# Recognizing a strand edge on a DUF3048 domain

An exposed β-strand poses a double chemical problem: its backbone offers hydrogen bonds to almost any partner strand, so specific recognition must come from the mixed polar and apolar surface around it. The DUF3048 C-terminal domain-containing protein from Nocardioides presented such a site to an 81-residue minibinder. All structures and binding changes described here were computed, not measured.

Target sequence: MGHRGRPPQGGKATSLTADFGNHSTSWQYQGGTYVNTNSYAAQGDQFPADSVLVMRVKVGDAGYRDPAGYPVPETKFEGTGAALLFHGGRVVRGTWEKDGLTGTIQLSTKDGELTVPAGHVWVELVPAVNGDVTFAK

Starting binder: MNFKDYDELKFDIKTGKITLLGKSLDPEDEKDKKKIEILKRHIIAGSYIGDSDQVIIETPNLDIPIIKEPEGILKVYYKFR

Predicted structure:
């Protein structure tokens, strides 16, 4: 029996930082889960993740301003973009795709379908322009 | 997980209905109507990721923990920054 839909193993990645432009969120793989390591994150809002899914997304104008008077960005949840799936201390590079507002998110690699393992998932919608994702072994 | 600084809503997957349970958004305010539409888009997308458990969506200006409950109801927390 072949194994279909199993995610390919990626390279080692035990820490990562998602840079949204106006803030960043950092994770460390510890004891089987990803733990948020930001000093400025709300201390009571820590939530270990079994997976961290990064999606590189287009960003538009939300149509309102923040308290400081700057335009608020809105992530665009349609089309295609780069994806990184962090799971088990490893990272797999792929592509996300979503057909319309009510479509599901499809993930793939060059080798076929990429599946997010069951569990608690953090989804990081990182601007494709002016955002960045870095990681280390 | 401690959601003390988040407001809460419920989302019915079957009807698409949002029920606001916190006080940070006024559904009669035009700016807040835009925030509610943004929340709805992210909740719909996020409800299909990680299918078996809980999903937290983080964006440049928004954090949205989504917890599945029985009967097609999502318990949703949100925090705008």

The binder's third strand paired with target V121, V123 and L125, while its first helix crossed target Y64, E74 and F77. Each mutant was made from, and compared with, the best binder so far, called the working design.

## The paired strand and its flanking loops

Predicted affinity following S52L+E58N+P60Q turned out far lower. Binder N58 kept the strand pairing and replaced a like-charge approach to target E124 with a hydrogen bond, but lost glutamate's bonds to target H23 and T25. In the loops, Q60 gave up proline's packing against target F20 and P127, and L52 met target V121. The losses at 58 and 60 plausibly outweighed the gains.

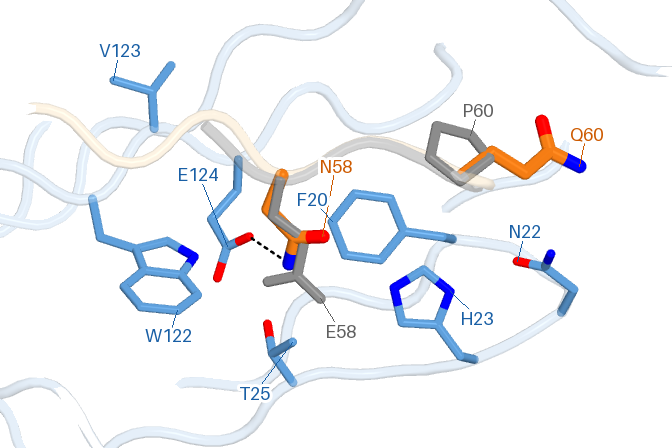
E58N and P60Q near target F20, H23, T25 and E124, with old side chains gray, new ones orange and target residues blue. Only one of the repeated predictions is pictured each time, with dashes for its possible hydrogen bonds; only those that persist from model to model count as bonds in the text.

R41K+D51N+Q54I appeared beneficial to predicted binding and gave the new working design. On the strand, I54 lay against target F47 and H120 as glutamine had, perhaps suiting those rings better. On the helix, K41 preserved the salt bridge to target E74, though near the like-charged K76, while loop residue N51 grazed target V116 and A118. No edit could be credited separately.

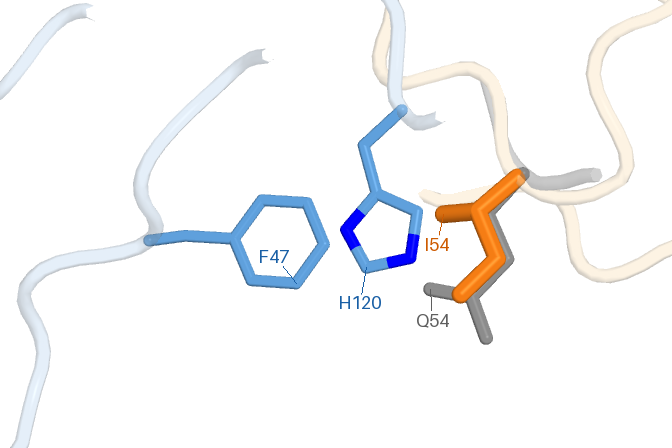
Q54I beside target F47 and H120.

D53E+P60A+R81L yielded a binder expected to grip far less firmly than the working design. A60 retained a backbone hydrogen bond to target N22 but lost the proline ring's contacts with target F20, T75 and P127. L81 only brushed target H23, against which arginine had rested, and binder position 53 remained marginal. Lost packing was the likely cost.

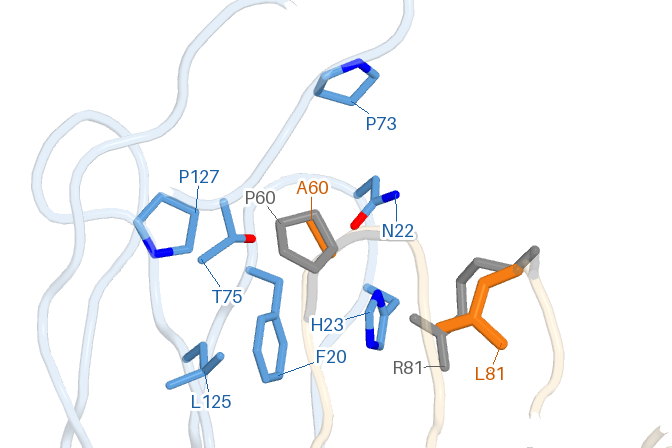
P60A and R81L near target F20, H23, T75 and P127.

For I57V+P60F+N61Y, computed binding was sharply down. V57 still touched target L125, F60 reached target F20, V59, P73 and P127, and Y61 met target E74 and bonded to the T75 backbone. These contacts did not explain the decline, although removing proline may have loosened the loop.

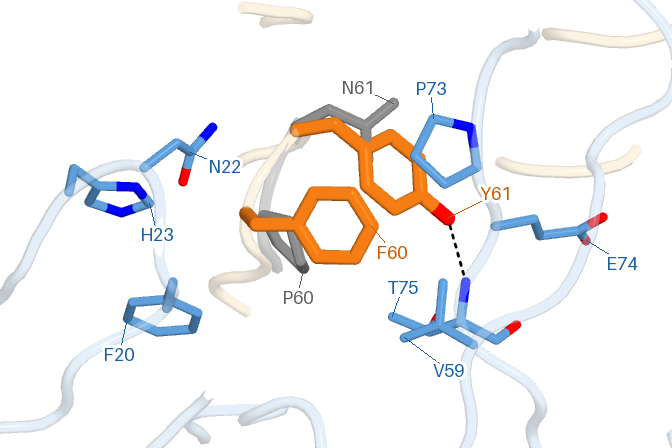
P60F and N61Y among target F20, P73, E74 and T75.

## The helix face and the neighboring strand

Modelled affinity following K31N+A45R+T59V turned out much lower. Binder K31, A45 and T59 had touched target Y64, F77 and L125, respectively, but the mutant could not be placed reliably. A long, charged arginine beside target F77 was one possible cause.

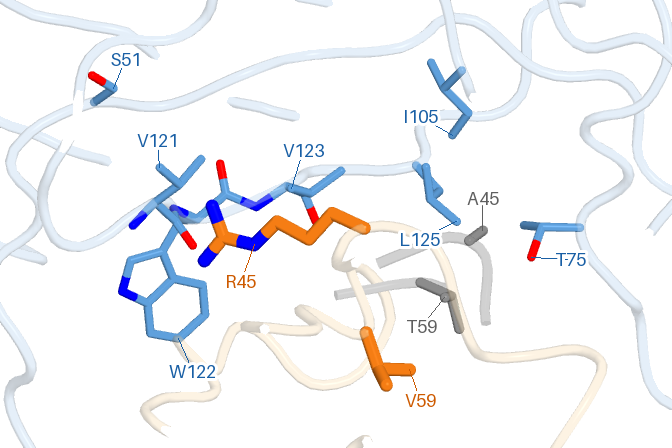
A45R and T59V laid onto the earlier design's pose, near target T75, I105 and L125.

I56E appeared severely detrimental to predicted binding. Isoleucine had rested against target F47 and W122 while its backbone paired with target V121 and V123; with glutamate, no dependable arrangement emerged. Stripping water from a carboxylate to seat it against aromatic rings was probably too costly.

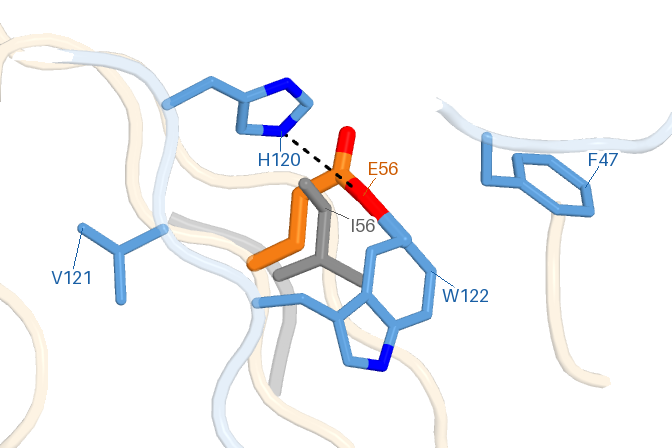
I56E beside target F47, H120, V121 and W122.

I38Y+I54Q+E58Q yielded a binder predicted to hold the target far more weakly. Previously, I38 had touched target A62 and E74, I54 had met target F47 and H120, and E58 had bonded to target H23 and T25. The mutant's position was too uncertain to show which change mattered.

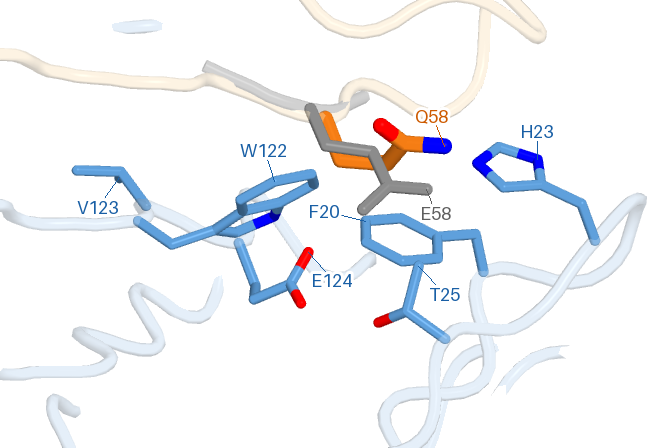
E58Q near target F20, H23, T25 and E124.

With K31N alone, computed binding was essentially flat, and lysine stayed. Both side chains leaned from the helix onto target Y64. This tolerance suggested that A45R, T59V or both had caused the earlier loss involving K31N.

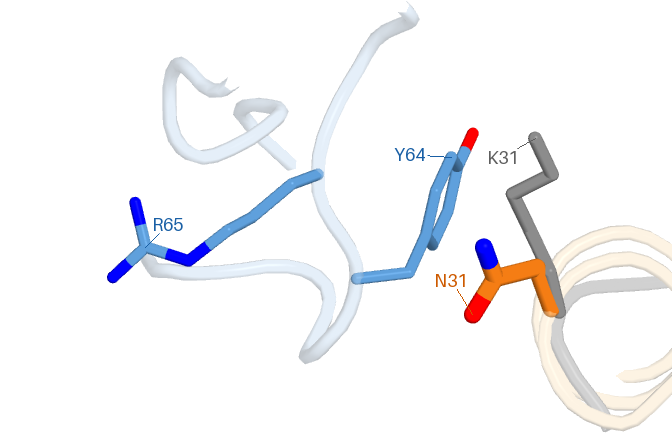
K31N beside target Y64 and R65.

Predicted affinity following K35M+A45Q+E58I turned out lower. M35 kept contact with target Y64, and Q45 reached target K98 as well as F77. I58 preserved the strand pairing and met target Y40, but could not hydrogen-bond to target H23 or T25. Losing those bonds again accompanied a decline, though the helix edits may have contributed.

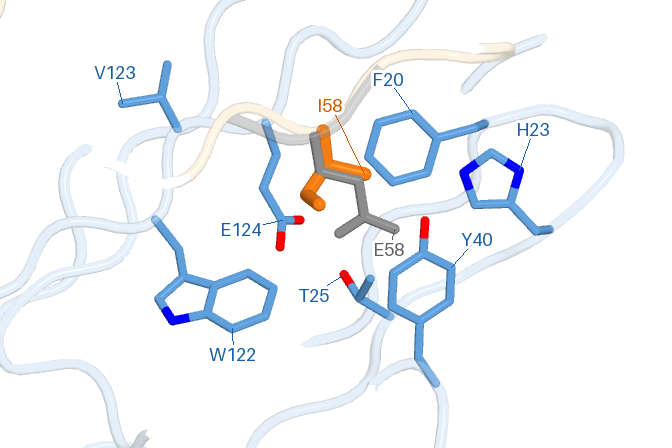
E58I among target F20, H23, T25, Y40 and W122.

A45L appeared beneficial to modelled binding and entered the working design. Alanine had touched only target F77, whereas leucine extended from the helix to target M55, K98, I105 and L125 too. It seemed to fill a largely hydrophobic hollow that a methyl group had left vacant.

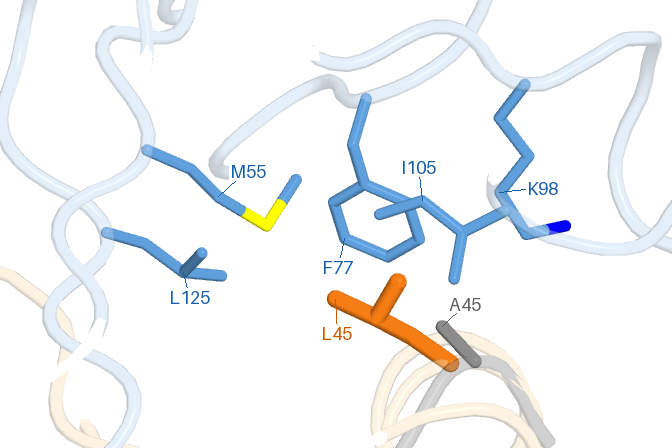
A45L among target M55, F77, K98, I105 and L125.

I56V yielded a binder expected to grip about as firmly, and was not retained. Valine kept the backbone bonds to target V121 and V123 and lay against target F47 and W122. Set beside I56E, this suggested that apolar character mattered more here than exact size.

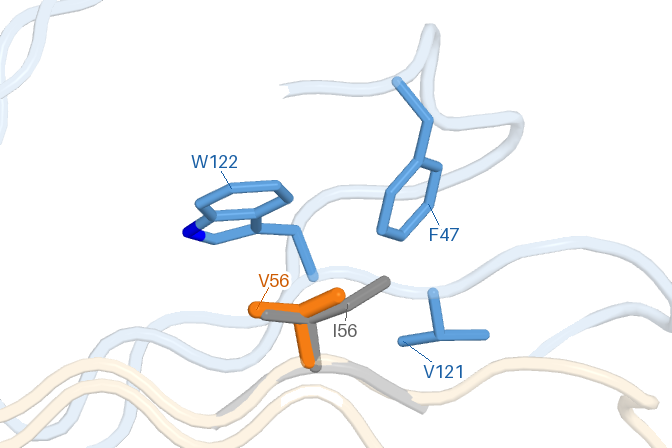
I56V beside target F47, V121 and W122.

For K34E+L45V+R81E, predicted binding was steeply down, and no reliable complex emerged. K34 had touched target G63 and Y64, L45 had occupied the hollow, and R81 had bonded to target H23. Valine's shorter reach or either charge reversal could have been responsible.

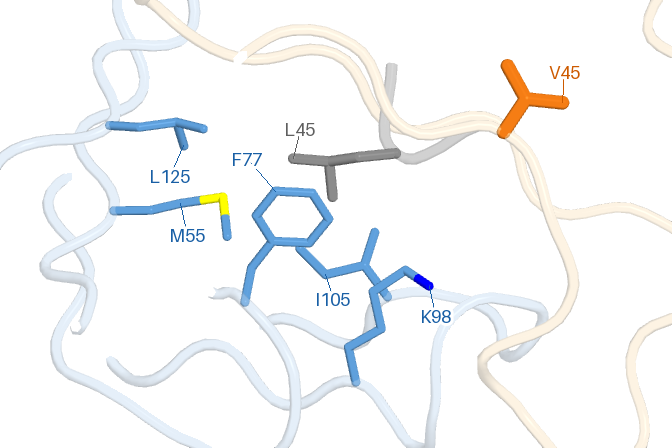
L45V laid onto the earlier design's pose, among target M55, F77, I105 and L125.

## The helix tip and the interface rim

F3L+I49L+I56V appeared largely inconsequential for computed binding and was set aside. L3 still met target F47, and V56 still met target W122. Just beyond the helix, L49 kept target I105 and V123 while exchanging V121 for L53. These apolar contacts seemed tolerant of modest reshaping.

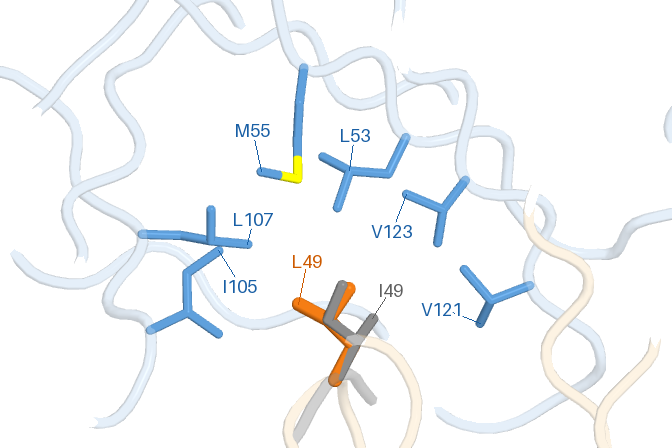
I49L among target L53, I105, V121 and V123.

G16L+Y48Q+G50M yielded a binder predicted to grip more firmly, which became the working design. Binder Y48 had hydrogen-bonded to the backbone of target T102. Glutamine, whose amide both donates and accepts, kept that bond and added others to target K98 and the G103 and I105 backbone. L16 merely skimmed target T102, and M50 made no lasting contact. Q48 was thus the likeliest contributor, although replacing the glycines could also have stiffened the binder.

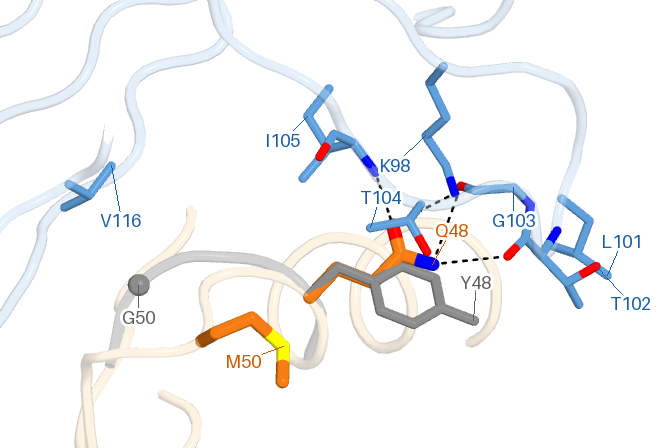
Y48Q and G50M near target K98, T102, G103, I105 and V116.

For T59R, modelled binding was far down. Arginine kept threonine's contact with target L125 and bonded to the backbone of target P73. However, binder N61 lost its own bond to that backbone, E58 lost its bond to target T25, and S52 lost contact with target V121. The larger side chain apparently disturbed the strand and its loops.

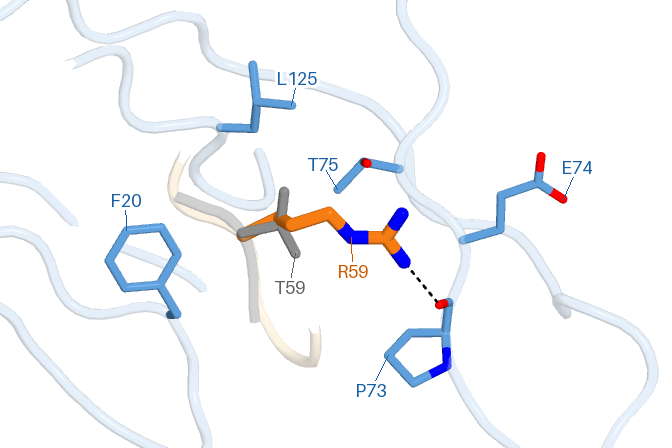
T59R near target F20, P73, T75 and L125.

Predicted affinity following I44T turned out about unchanged, and isoleucine stayed. Either helix residue touched target L101, and nearby contacts were both gained and lost, suggesting a permissive position.

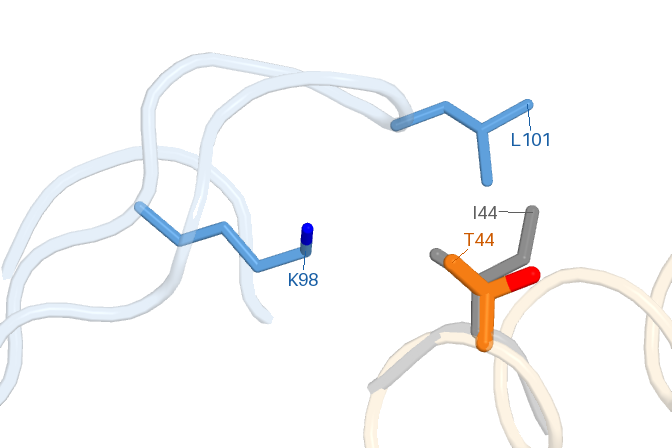
I44T beside target K98 and L101.

## The interface as a whole

The best design combined R41K+D51N+Q54I, A45L and G16L+Y48Q+G50M, and was predicted to bind far better than the starting binder.

Final binder: MNFKDYDELKFDIKTLKITLLGKSLDPEDEKDKKKIEILKKHIILGSQIMNSDIVIIETPNLDIPIIKEPEGILKVYYKFR

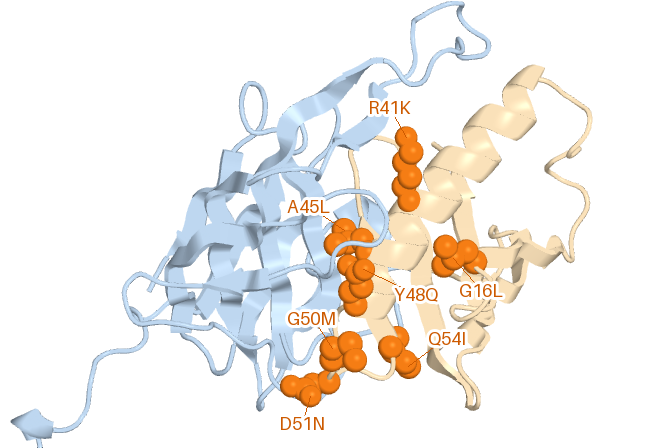
The final complex, with the target pale blue, the binder pale orange and side chains that differ from the start as orange spheres.

The predictions favored a binder strand paired with target V121 through L125, carrying isoleucine or valine at 56 against target F47 and W122, and a helix placing leucine at 45 into the hollow beside target F77. Evidence from combined edits also favored isoleucine at 54, glutamine at 48 for the target's loop backbone, glutamate at 58 for target H23 and T25, and proline at 60 against target F20 and P127. Binder positions 31 and 44 tolerated smaller polar residues. The predictions argued most directly against glutamate at 56 and arginine at 59, and more tentatively against replacing binder E58 or P60, or giving up leucine at 45 for a shorter or polar side chain.